Student: What is the target, and where does the binder sit?

Tutor: It is an LGFP repeat-containing protein from Rhodococcus, possibly just one domain of it. The site is a patch of loops, which a 65-residue minibinder meets mainly with its second and third helices.

Student: Here is the target sequence: MGTVTAAAAPAPGPVHVQAADCKGYWPSPYQVCGEIKDLYDSLGGPSSSLSFPKGNEVTNPDGSKRQEFLGGAIVWTAATGAYVE

And the starting binder: FREKFIRIGKKYGVPDSMIDDVIRRAARALANMGIKSYAEFSRRVQEIANLFIEWLEANGYKPND

Predicted starting complex, target first:
């Protein structure tokens, strides 16, 4: 676990160091990405009490992020990381 | 609640297998939401149906009307 990755400068084009990855959760048309996705998946994703995402992630003016699901929301801040609101 | 998704399938002309799949996924999600009333159940079913409709329209499906 925790493969150390010395981030060599990648070739031009797509950003190699992009840490966020996104997943779809059909039948929802919305994706869940990055650390919010990691928490959501750890809870069981669509089988959790949150159910399906009902919108894309929103970045607030203070830099925090929030994503709404049918059963609740996940918030991310630099100070706390992701947590269920 | 199956009837709501069957009706959507007829309206948008999608395969029965897709309707069966969405019904299974909806049932699994609803089972874990702690739903306590028929009114809440009906609302949650409609919310999932709305997401499916959004997906269908985003992917080129149109209602028969």
């Amino acid at each position: 676990m925790g493969t150390v990755t010395a981030a060599a400068a990648p070739a031009p084009g797509p950003v190699h160091v992009q840490a966020a990855d996104c997943k779809g959760y059909w039948p929802s048309p919305y994706q869940v990405c990055g650390e919010i996705k990691d928490l959501y998946d750890s809870l069981g994703g669509p089988s959790s009490s949150l159910s399906f995402p009902k919108g894309n992630e929103v970045t607030n003016p203070d830099g925090s992020k929030r994503q709404e699901f049918l059963g609740g929301a996940i918030v991310w801040t630099a100070a706390t990381g992701a947590y269920v609101e | 609640f199956r009837e709501k998704f069957i009706r959507i399938g007829k309206k948008y002309g999608v395969p029965d297998s897709m309707i069966d799949d969405v019904i299974r996924r909806a049932a699994r999600a609803l089972a874990n939401m702690g739903i306590k009333s028929y009114a809440e159940f009906s609302r949650r079913v409609q919310e999932i149906a709305n997401l499916f409709i959004e997906w269908l329209e985003a992917n080129g499906y149109k209602p028969n009307d």

What touches what?

Tutor: All structures and binding changes here are computed predictions, not measurements. Target W26 is surrounded by binder M18, D21, V22, R25, F52 and W55. Binder L51 lies against target S28, P29, Y30 and L70, while binder A29 and I48 meet the target's own F52. Binder R28 and N32 hydrogen-bond to target S47.

Student: What does the first trial, V22M+M33Q+L51Q+E54F, do to the binder?

Tutor: It is predicted to bind far more weakly, so the start remains the current lead. No reliable pose emerges. Polar glutamine may suit binder L51's largely nonpolar surroundings poorly, but all four changes alter contact residues, and none can be singled out.

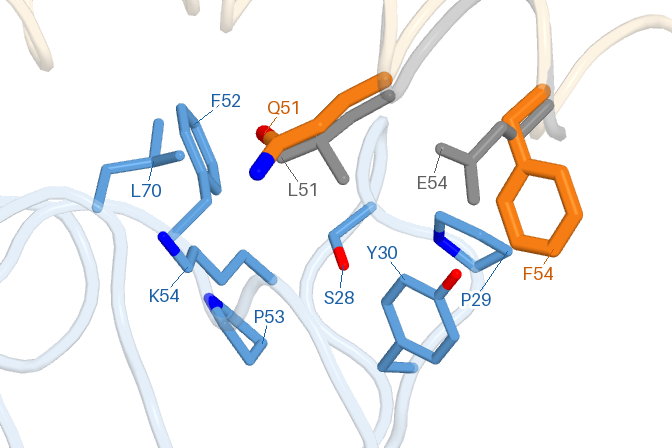
L51Q and E54F near target P29, Y30 and L70, with old side chains gray, new ones orange and target residues blue. Throughout, dashed lines are the polar contacts of just the one model drawn; the text counts only contacts that most of the models share.

Student: What about N32E?

Tutor: That is expected to hurt. Glutamate still hydrogen-bonds to target S47, but no longer to its backbone. Binder R28 loses its bond to that serine and binder M33 leaves target L70, which may outweigh the new contacts made by binder R25.

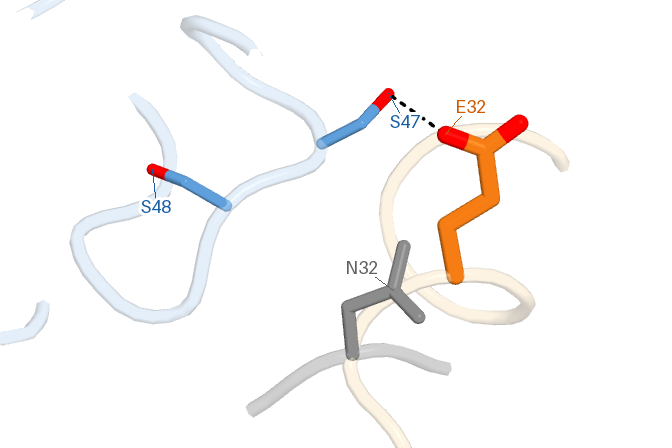
N32E beside target S47 and S48.

Student: And D21A+E54I?

Tutor: Predicted binding is about the same, so the pair is not kept. Alanine still touches target W26. Isoleucine keeps target P29 but gives up the packing and hydrogen bond with target Y30, while binder R25 gains a bond to the backbone of target W26. Neither acidic side chain seems essential.

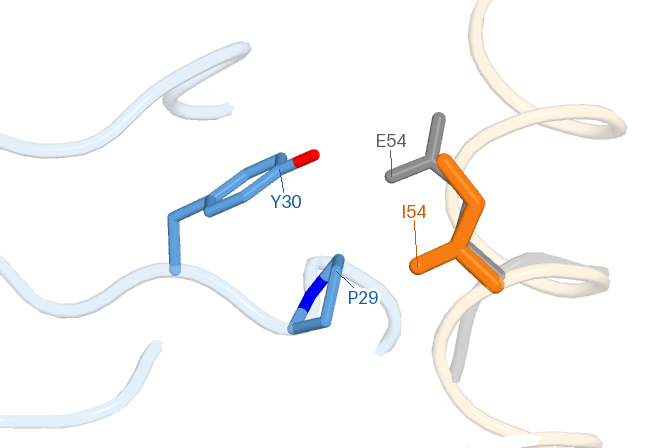
E54I with target P29 and Y30.

Student: How does A29L fare?

Tutor: It comes out far behind in the prediction. Alanine rests against target F52, whereas leucine meets target W26 in a shifted pose. Binder M18 and D21 lose that tryptophan, and binder V22 loses target P27. The larger side chain probably cannot fit without displacing the helix.

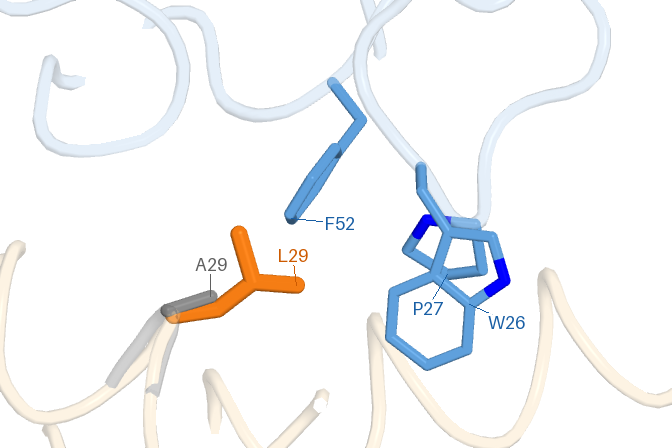
A29L with target W26, P27 and F52.

Student: What happens with D21E+V22F+A29F+M33E?

Tutor: The set is predicted to diminish binding sharply. Binder F29 spreads across target P46, S47 and F52, but binder E21 leaves target W26, and hydrogen bonds to target S47 and L70 disappear. A new bond from binder E33 to target S51 apparently cannot compensate. Bulk at binder position 29 may contribute again.

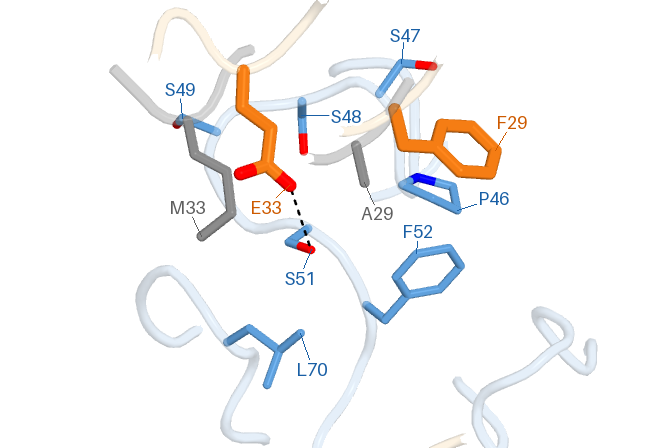
A29F and M33E among target P46, S47, S51, F52 and L70.

Student: And A29I+F52I?

Tutor: This variant is predicted to bind much more weakly. Binder I52 retains target W26 and P27, while binder I29 reaches target W26 as well as target F52. The pose moves, and binder M18, D21 and V22 lose the same contacts as with A29L, suggesting similar crowding.

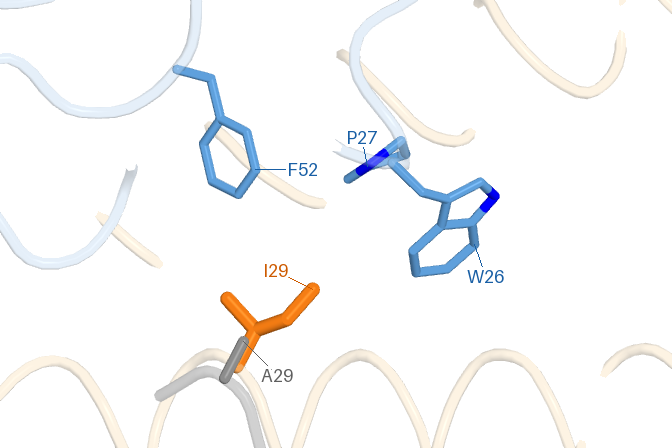
A29I beside target W26, P27 and F52.

Student: What of D21A+N50D+F52W+E54I?

Tutor: It is predicted to bind more tightly and becomes the current lead, with all four changes carried forward. D21A+E54I was neutral and alters the same contacts here, which points toward the other two. Tryptophan at binder position 52 may cover target W26 and P27 more fully than phenylalanine does. Binder position 50 has no lasting target contact before or after, but a contribution from it cannot be excluded.

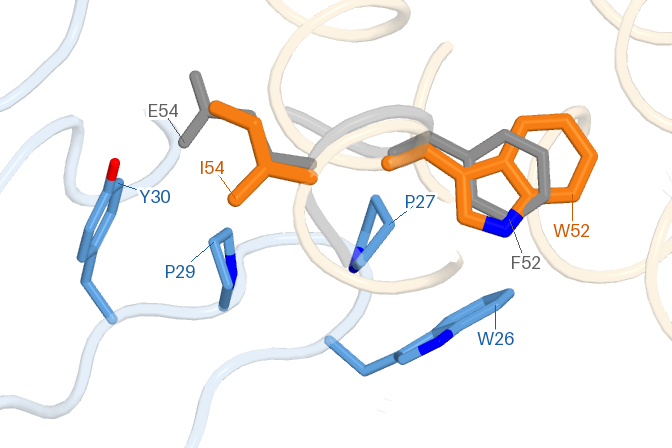
F52W and E54I with target W26, P27, P29 and Y30.

Student: How about A21F+N32L+R44S+L51N?

Tutor: That is expected to hurt badly, and the binder cannot be placed with confidence. In the current lead, N32 and R44 bond to the target backbone at S47 and L70, and binder L51 bridges the loops. Replacing them together plausibly removes too much support.

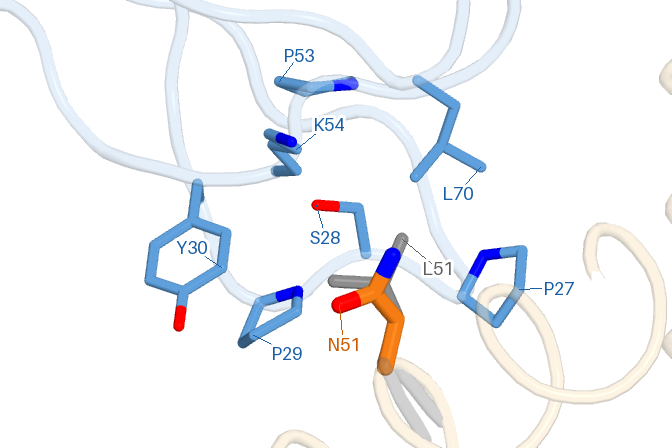
L51N near target S28, P29, Y30 and L70.

Student: What does M33L+W52A do?

Tutor: It falls far behind in the prediction. Binder residue 33 trades target S51 and L70 for S49, and binder A52 keeps target P27 but no longer reaches W26. Removing the large ring probably leaves a gap, although either change could be costly.

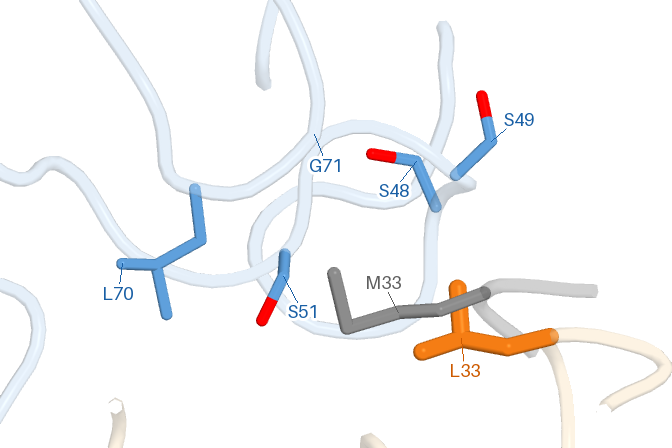
M33L with target S49, S51 and L70.

Student: And A58K+K62R?

Tutor: The pair is predicted to boost binding, and both join the current lead. Binder A58 has no stable target contact, and lysine there only grazes target P29 and Y30. Binder position 62 makes no lasting contact with either side chain. The contacts do little to explain the gain.

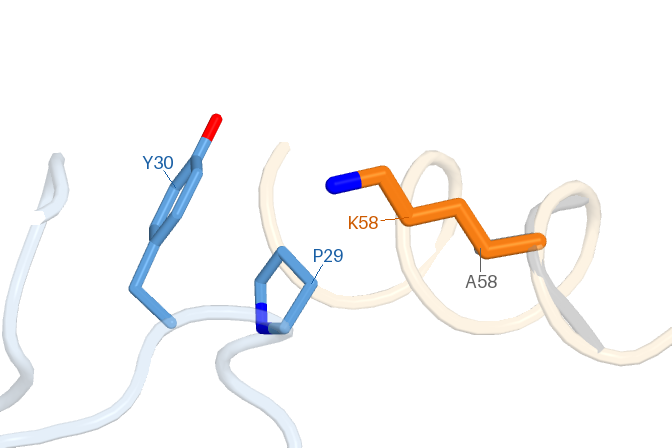
A58K near target P29 and Y30.

Student: What comes of R25L+E47M+W52F+I54L?

Tutor: Much weaker binding is predicted. Each position keeps its packing partners, but binder L25 cannot make arginine's hydrogen bond to the backbone of target W26. That loss, the smaller ring at binder position 52 or the other replacements could matter; this trial does not separate them.

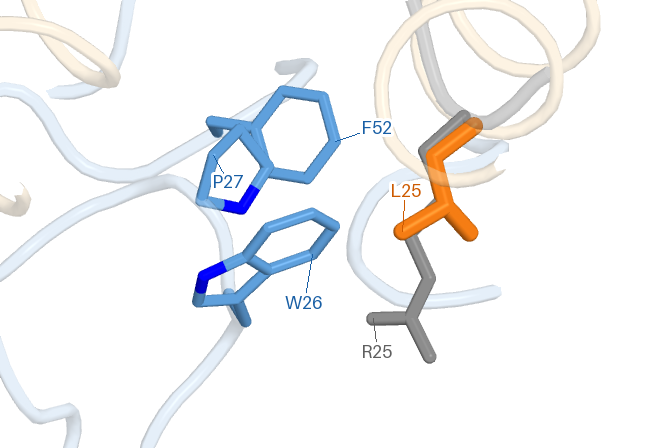
R25L with target W26, P27 and F52.

Student: And V22K+R25A?

Tutor: It is expected to hurt greatly, with no dependable pose. Binder V22 normally nestles against target W26 and P27, where a lysine's charge would probably be unwelcome. Alanine also removes the binder R25 side chain that lies along target W26.

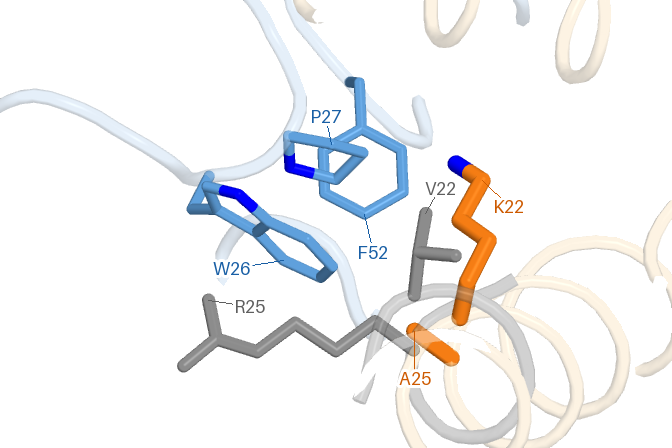
V22K and R25A near target W26, P27 and F52.

Student: What about F1M?

Tutor: It comes out ahead in the prediction and is carried into the current lead. Neither residue at this end of the binder has a persistent target contact, so the interface offers no explanation.

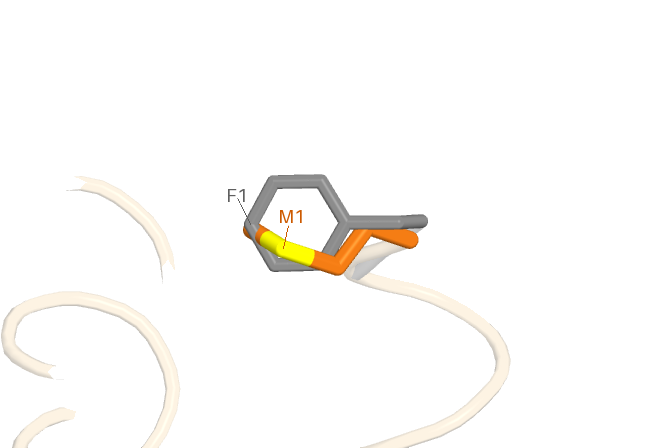
F1M, with no target residue near enough to draw.

Student: How does A21G+V22L+A29L+M33L compare?

Tutor: It is predicted to bind far more weakly. Binder L29 extends to target P46 and S47, while binder G21 and L33 only brush the target. Binder N32 and R44 lose their bonds to the target backbone. This fits crowding at binder position 29, though glycine may also loosen the helix.

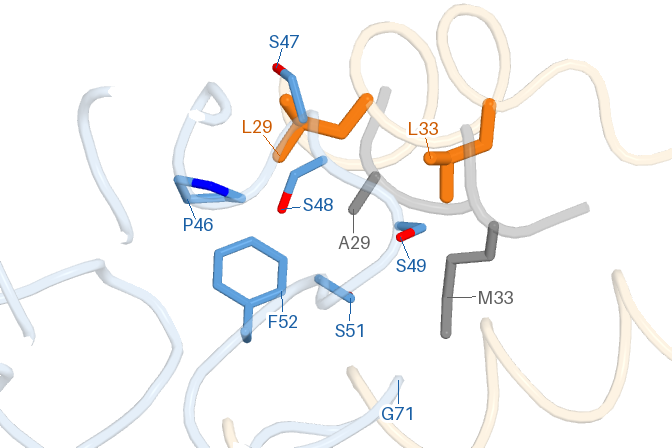
A29L and M33L among target P46, S47, S49 and F52.

Student: And N32K?

Tutor: Predicted binding is essentially unchanged, and the current lead keeps asparagine. Lysine stays against target S47 without the backbone hydrogen bond. That bond therefore looks dispensable, and the setback with N32E may owe more to its negative charge or the neighboring contacts it disturbs.

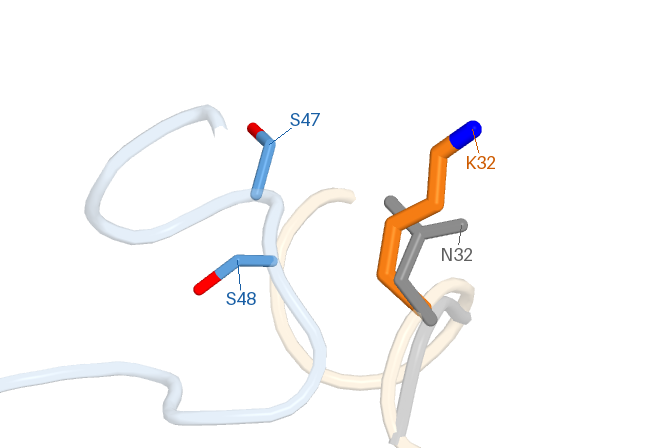
N32K beside target S47 and S48.

Student: What happens with A21W+R25L+I54W+W55Y?

Tutor: Together they are predicted to diminish binding greatly. These positions still lie against target W26 and P29, though binder residue 25 loses its hydrogen bond. The new aromatic rings may fit less well, but the contacts leave the cause unclear.

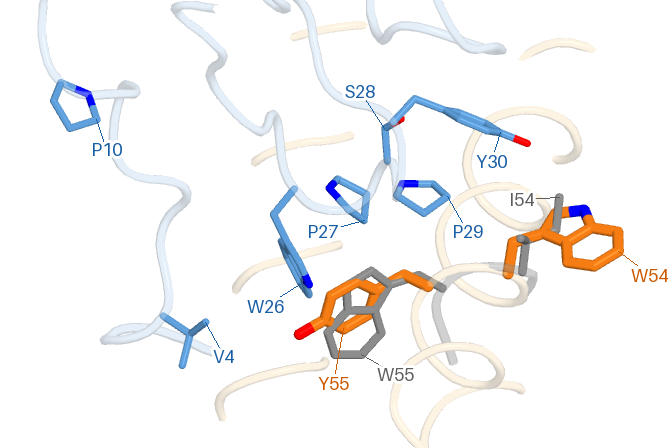
I54W and W55Y with target W26, P27, P29 and Y30.

Student: And R44L+L51N?

Tutor: That pair lands far behind in the prediction. Binder L44 cannot replace arginine's bond to the backbone of target L70, and binder N51 loses leucine's hold on target S28, P29, Y30 and L70. The pose shifts as well. Either position, or both, may anchor the third helix.

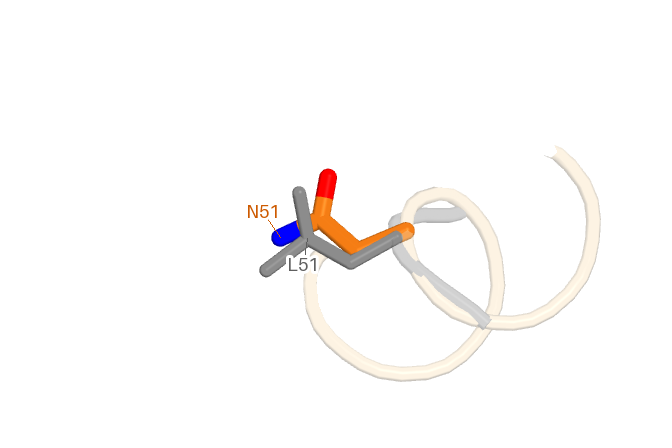
L51N, with no target residue within drawing range.

Student: What does R25L do alone?

Tutor: It comes out about level in the prediction and is not adopted. Leucine preserves the packing against target W26 while dropping the backbone hydrogen bond. The large losses in the two combinations containing R25L therefore probably depend on their other changes.

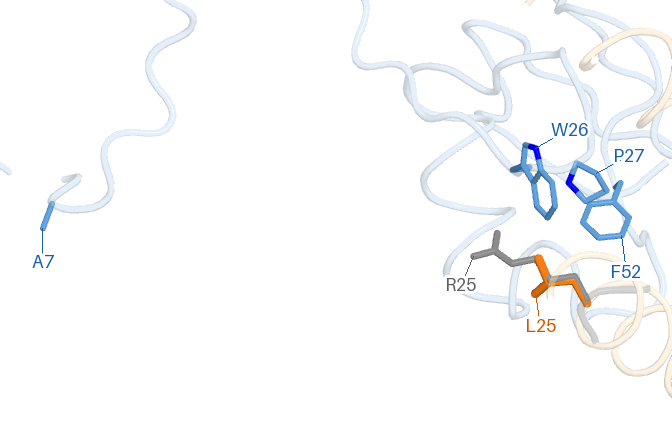
R25L near target A7, W26, P27 and F52.

Student: Which design is best overall?

Tutor: The one carrying F1M+D21A+N50D+F52W+E54I+A58K+K62R. It has a confidently modelled interface and is predicted to bind much more tightly than the start. Its sequence is: MREKFIRIGKKYGVPDSMIDAVIRRAARALANMGIKSYAEFSRRVQEIADLWIIWLEKNGYRPND

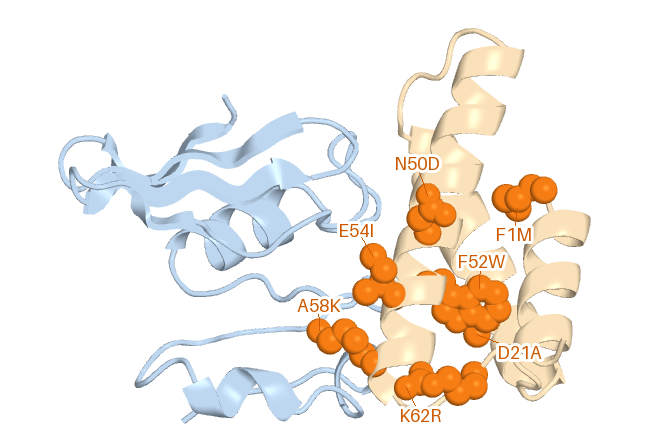
The whole final complex, with the target pale blue, the binder pale orange and side chains that differ from the start as orange spheres.

Student: So what does this target want from a binder?

Tutor: The predictions favor a largely nonpolar cradle around target W26, P27 and P29, built from binder M18, V22, W52 and W55. A large aromatic looks best at binder position 52, though tryptophan is never tested alone. Binder position 25 accepts arginine or leucine, and positions 21 and 54 need not be acidic.

They also favor a small alanine at binder position 29, which meets target F52 along with binder I48. Around target L70, the preferred design keeps binder M33, E47 and L51 for packing and R44 for a hydrogen bond to the backbone, although that evidence comes from combined changes. Binder position 32 takes asparagine or lysine beside target S47.

Above all, the predictions argue against bulk at binder position 29. They also disfavor glutamate at 32 and, less cleanly, lysine at 22, polar side chains at 51 and alanine at 52. Shape and nonpolar packing appear to matter more here than keeping every hydrogen bond.